# Varying a minibinder against a bacterial deaminase

The target is a bacterial 2-iminobutanoate/2-iminopropanoate deaminase.

Target sequence: MTRVVEPTVAEPPRRDMFSNARIVGGQFFLSGMHAGGPSGPGAAADTHAQAVEAFRRMRALTEACGATVDDIVVLRIYLTDIDDRSAVGRARSAVFSGDFPCSTLVEVSALVEPGLTVEVEAQGFLPTADHPGRPFTAQ

Starting binder sequence: GYYEYEVNIYAFDEDGNQLPYSYLPDDAKLIDTYTEGNSTYYVYESKDKDGDTIYYVIELRRIR

Folding the sequences together gives this model.
């Protein structure tokens, strides 16, 4: 038997200290995505596998905002080892085609969890097509 | 004058206990949509590795 979970006033969901995404003036801003957390492969995965998961999470959150990866305008990639950039590049090329976003890729000293080697951050513009978060549908 | 929104993802087990997951899996299927207050909720059904149901909920919340 399948039950639909409904948040109620008695037990609202616990929120993180950040939004997964924000939509402001038709732009979407995603929190950085990585391969960590309880459901992620984490440190056990090499950088390519971590990048594959980070981009999968980025795509899913983009779609949750009502957009697609083609709507991403800016991509920022943070590595703990710059020599891993080609491994990340292979994961990146599986996601983007045609009109690629602006991109920054840099080395950082650490990411939020031990063993994480890559994090991706994206922002872009919602298409003008209708979806639940349309900025112009106020009455 | 345009609205601003916050997007968050939550996960729950079959008994309604919140799980520490916040990333929508590839197998998730939309099973319900409803509005309450300033939020629209999209409810997805998924399975964990043991075949048990996990519900993911996307909250699209208008904040101004």
């Amino acid at each position: 038997m399948t039950r639909v979970v409904e948040p109620t006033v008695a037990e609202p969901p616990r929120r993180d200290m950040f939004s997964n995404a924000r939509i402001v003036g038709g732009q979407f801003f995603l929190s950085g995505m990585h391969a960590g957390g309880p459901s992620g492969p984490g440190a056990a995965a090499d950088t390519h596998a971590q990048a594959v998961e980070a981009f999968r999470r980025m795509r899913a959150l983009t779609e949750a905002c009502g957009a697609t990866v083609d709507d991403i305008v800016v991509l920022r990639i943070y590595l703990t080892d710059i020599d891993d950039r080609s491994a990340v590049g292979r994961a990146r090329s599986a996601v983007f085609s045609g009109d690629f976003p602006c991109s920054t890729l840099v080395e950082v000293s650490a990411l939020v969890e031990p063993g994480l080697t890559v994090e991706v951050e994206a922002q872009g513009f919602l298409p003008t097509a209708d979806h639940p978060g349309r900025p112009f549908t106020a009455q | 004058g345009y609205y601003e929104y916050e997007v968050n993802i939550y996960a729950f087990d079959e008994d309604g206990n919140q799980l520490p997951y916040s990333y929508l899996p590839d197998d998730a299927k939309l099973i319900d949509t409803y509005t309450e207050g300033n939020s629209t909720y999209y409810v997805y059904e998924s399975k964990d590795k043991d075949g048990d149901t996990i519900y993911y909920v996307i909250e699209l919340r208008r904040i101004r």

Every structure and outcome described here is computed, and none rests on a binding measurement.

## 1. S22→A

With S22→A, predicted affinity rises over the starting design. This binder loop serine only grazes target N20, and alanine makes no lasting contact. Elsewhere, binder Y34 gains packing on target R3, while binder V7, P20 and Y21 lose some. These contacts do not clearly explain the gain. The variant becomes the reference.

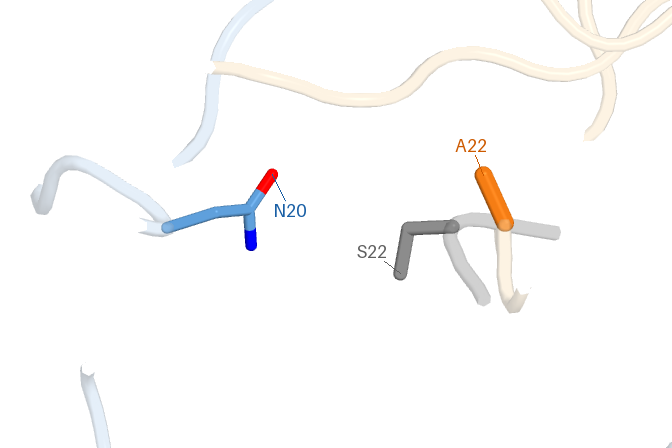
S22→A near target N20, with the old side chain gray, the new one orange and target residues blue. Throughout, dashed lines are the polar contacts of just the one model drawn; the text counts only contacts that most of the models share.

## 2. I9→M, D32→M, Y44→V

Together, I9→M, D32→M and Y44→V rank below the reference. In the binder's first strand, M9 keeps the backbone hydrogen bond to target N20 and adds packing on L61. Binder M32 makes no stable contact, while V44 rests on target F136. Added hydrophobic contact does not guarantee a better design, and no single change can be blamed. All are dropped.

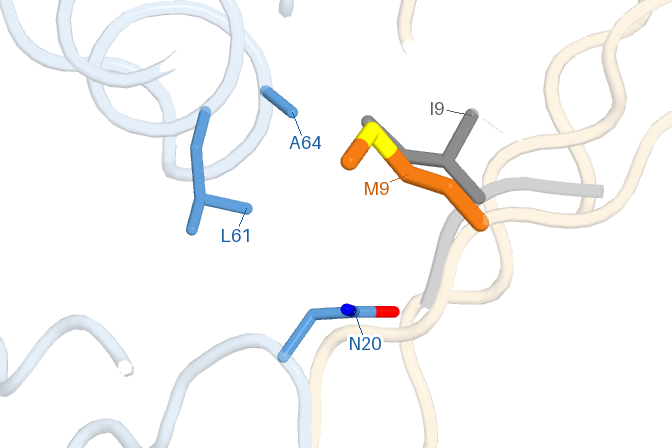
I9→M with target N20, L61 and A64.

## 3. V7→A, N8→L, L60→R

Predicted affinity falls sharply with V7→A, N8→L and L60→R, and the binder has no reliable placement. In the reference, binder V7 pairs its backbone with target N20 and A21 and packs against helix residues A64 and C65. Binder N8 hydrogen-bonds to the target N20 backbone, and binder L60 touches target P132. Alanine offers less packing and leucine has no side-chain hydrogen bond, so either might contribute, as might the arginine. The reference stays.

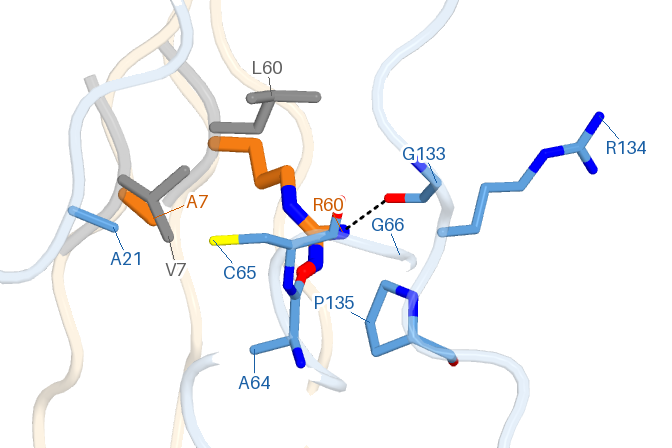
V7→A and L60→R with target A21, A64, C65 and G133 to P135.

## 4. V7→R, Y34→W

The pair V7→R and Y34→W scores far below the reference and is discarded. Again the model finds no dependable binding position. A long, charged arginine plausibly fits poorly where valine meets target A64 and C65. However, tryptophan also replaces a second-strand tyrosine that lay against target R3 and P7, so the cause is not isolated.

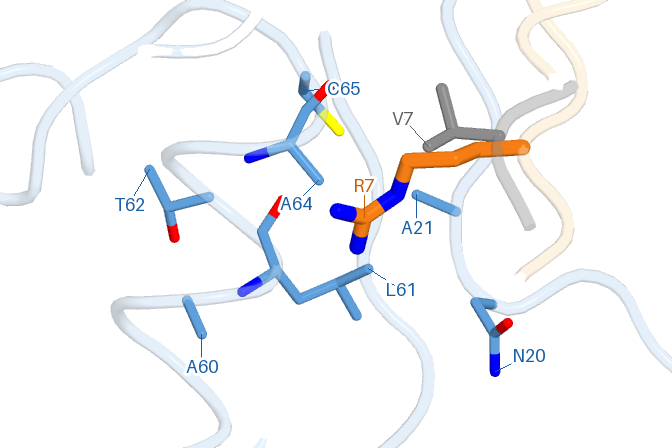
V7→R laid onto the earlier design's pose, with target N20, A21, L61, A64 and C65.

## 5. Y10→F, Y42→R

Y10→F with Y42→R leaves predicted affinity about level. Binder F10 keeps the ring contact with target P13 and adds R15. In the third strand, R42 exchanges tyrosine's contacts with target R134 and P135 for F136. The binder shifts, and its E6 loses packing on target S19 and R22, so gains and losses may cancel. Neither change is kept.

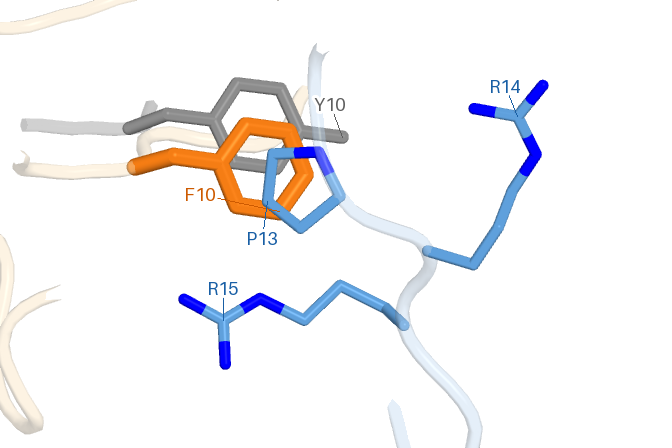
Y10→F beside target P13, R14 and R15.

## 6. V7→I, Y23→F

The variant carrying V7→I and Y23→F ranks lower and is set aside. Binder I7 preserves the backbone pairing and adds packing on target A21 and I23, while F23 still lies against target M33 and R57. The contacts leave the drop unexplained, though either the extra bulk at 7 or the missing hydroxyl at 23 could matter.

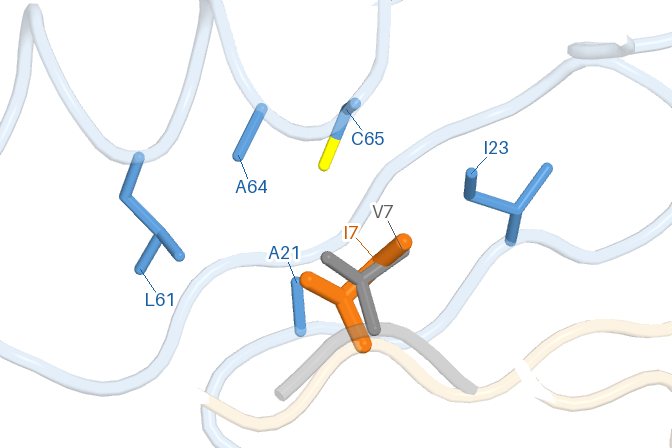
V7→I among target A21, I23, L61, A64 and C65.

## 7. I58→V, L60→M

I58→V and L60→M, both in the binder's fourth strand, score about the same as the reference. Valine retains the contacts with target A64 and P135. Flexible methionine reaches beyond target P132 to I23 and C65, but the pair brings no clear benefit and is not adopted.

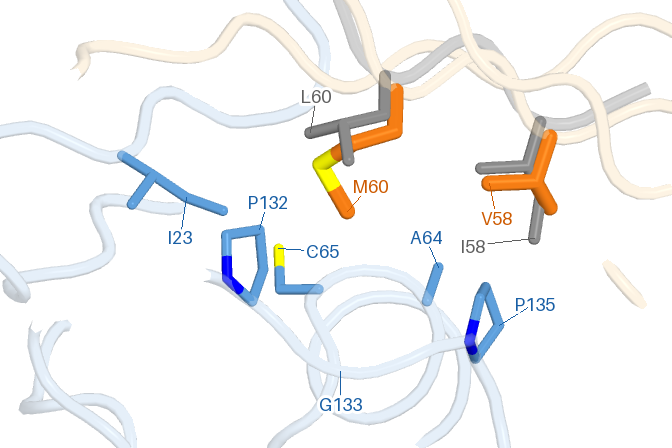
I58→V and L60→M with target I23, A64, C65, P132 and P135.

## 8. D32→K, Y44→M

Predicted affinity rises with D32→K and Y44→M. In the starting design, second-strand D32 sits near the like-charged target E6, and lysine now forms a salt bridge with that glutamate. Binder M44 packs on target F136, which tyrosine only brushed. The charge reversal is an attractive explanation, since V44 also reached F136 in a lower-ranked variant, but neither change is tested alone. This is the new reference.

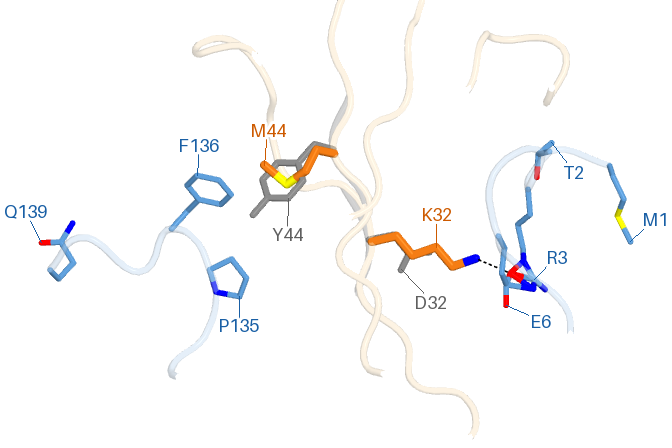
D32→K and Y44→M with target residues including R3, E6, P135 and F136.

## 9. T53→I

T53→I makes little difference to the ranking. The fourth-strand threonine has no persistent target contact, whereas isoleucine touches target T2. Packing at this end of the target chain seems to be worth little, and threonine stays.

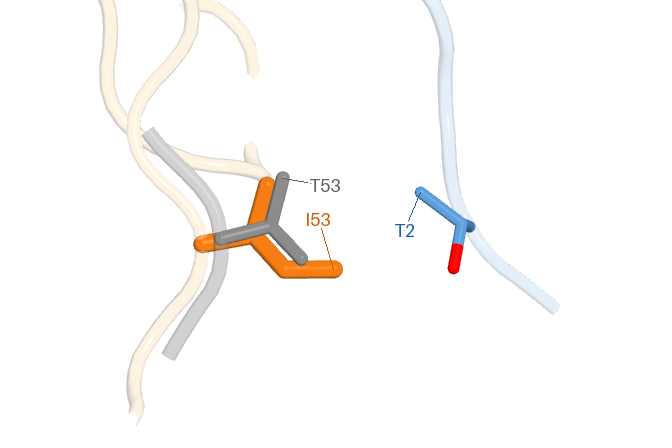
T53→I next to target T2.

## 10. Y23→Q, Y41→L

With Y23→Q and Y41→L, predicted affinity falls steeply. The binder's loop residue Y23 lay against target M33 and R57. Glutamine hydrogen-bonds to R57 and packs on it and R56, but loses M33. In the third strand, L41 gives up tyrosine's contact with target P7. Broad aromatic faces suit methionine and proline, so losing either ring may be costly. Both tyrosines are retained.

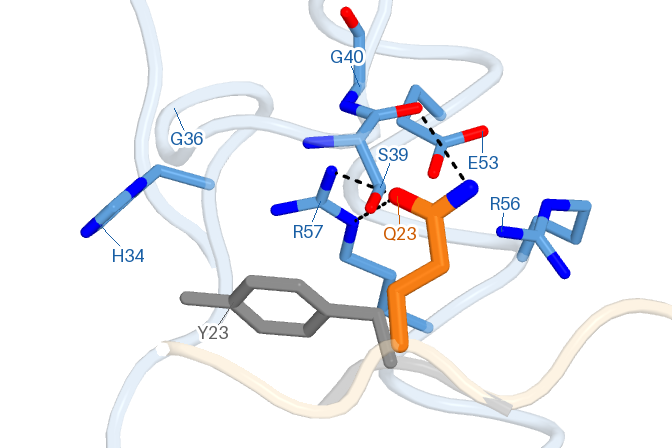
Y23→Q with target residues including H34, R56 and R57.

## 11. E14→K

The variant E14→K ranks about level with the reference. This binder loop glutamate has no regular partner, and lysine only skims target V5. Reversing a charge probably achieves little without an opposite charge to pair with. The change is not carried forward.

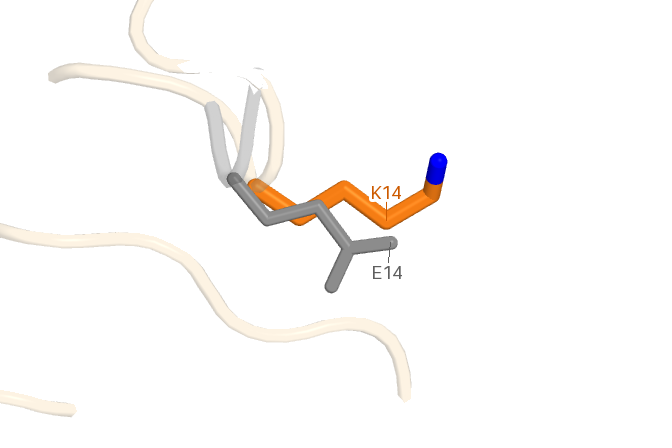
E14→K, with no target residue close enough to be drawn.

## 12. D15→S, Y42→F, Y55→F

Combining D15→S, Y42→F and Y55→F leaves predicted affinity essentially unchanged. Binder position 15 stays clear of the target. Binder F42 keeps target P135 but loses R134, and the ring at 55 moves from target V5 to V4. Both hydroxyls appear dispensable here, and the reference stands.

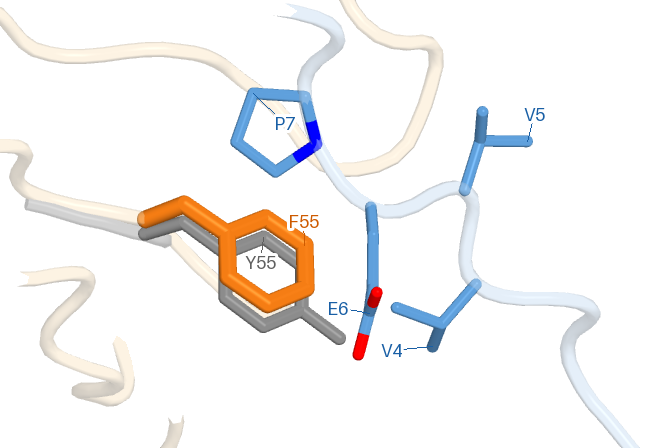
Y55→F alongside target V4, V5, E6 and P7.

## 13. Y3→E, E59→K, L60→D

Y3→E, E59→K and L60→D together score above the reference. Binder Y3 made only glancing contacts, whereas E3 forms a backbone hydrogen bond with target G25, extending the pairing along the first strand. Binder position 59 switches its salt bridge from target R15 to E11, and D60 gives up packing on target P132.

Binder E6 also gains a salt bridge with target R14, while binder V7 loses its backbone bond to target N20. The longer pairing and new charge pairs may outweigh the losses, but credit belongs to the set, which becomes the reference.

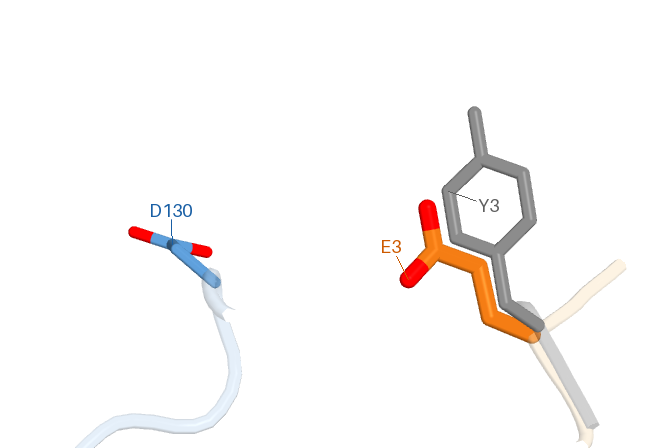
Y3→E near target D130.

## 14. Y42→R, I58→V

Predicted affinity holds roughly steady with Y42→R and I58→V. Binder R42 trades packing on target P135 for F136 and hydrogen-bonds to the target A64 backbone. Meanwhile, binder V58 and V7 lose packing on A64, perhaps offsetting that bond. The pair is not kept.

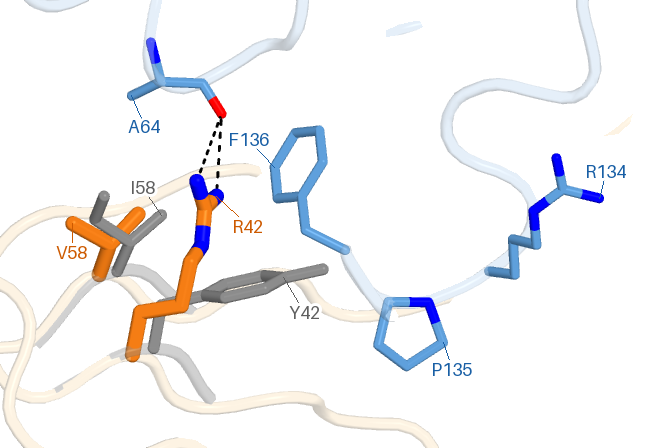
Y42→R and I58→V with target A64, R134, P135 and F136.

## 15. T53→I

On the current reference, T53→I again scores about the same. This time neither threonine nor isoleucine holds a target contact, consistent with a peripheral position. The reference is unchanged.

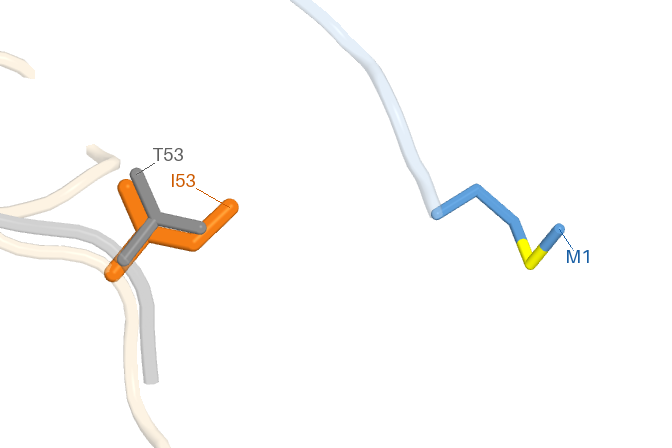
T53→I near target M1.

## 16. I58→V

Alone, I58→V leaves the ranking much as it was. The shorter side chain packs on target F136 instead of A64, and binder E6 loses its salt bridge with target R14. Position 58 appears to tolerate either branched residue, and isoleucine remains.

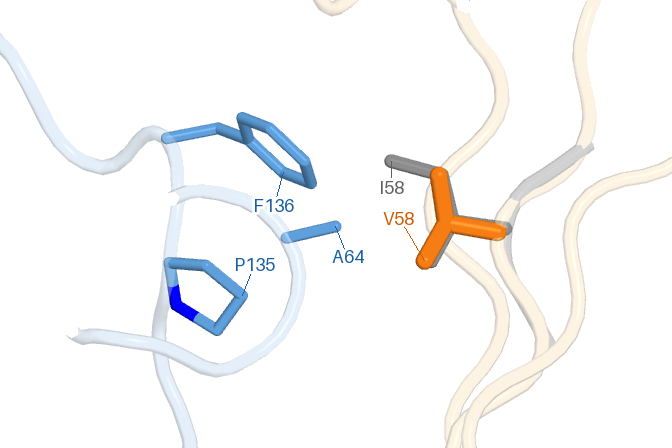
I58→V with target A64, P135 and F136.

## The final design and what the target favors

The best design is variant 13, which carries Y3→E, S22→A, D32→K, Y44→M, E59→K and L60→D. It ranks far above the start, and its interface is predicted with confidence.

Final binder sequence: GYEEYEVNIYAFDEDGNQLPYAYLPDDAKLIKTYTEGNSTYYVMESKDKDGDTIYYVIKDRRIR

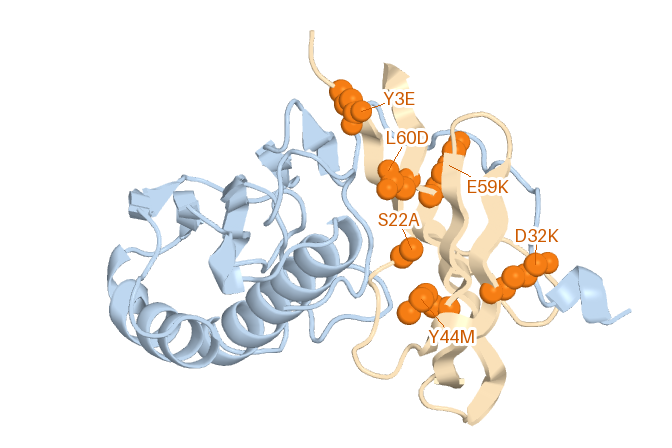
The whole final complex, with the target pale blue, the binder pale orange and side chains that differ from the start as orange spheres.

The predictions favor a binder strand paired with the target's edge, with backbone bonds from binder positions 3, 5, 7 and 9 to target G25, I23, A21 and N20. Binder Y5 supplies a ring against target I23, and compact V7 fits against target A64 and C65. Every variant replacing V7 ranks lower, although each carries other changes too.

Around this strand, the models favor complementary charges: binder E4, E6, D26 and K59 meet target R22, R14, R56 and E11, respectively. Lysine at binder 32 arrives with a gain, though its bridge to target E6 is not evident in the final model. Nonpolar contact comes from binder Y23 on target M33 and R57, binder M44 on target F136, and binder I58 on target A64.

The predictions argue against shrinking or enlarging binder V7, or removing the rings at 23 and 41 together. They show little reward for added hydrophobic contact at binder 53 or 60, or for reversing a charge that has no partner.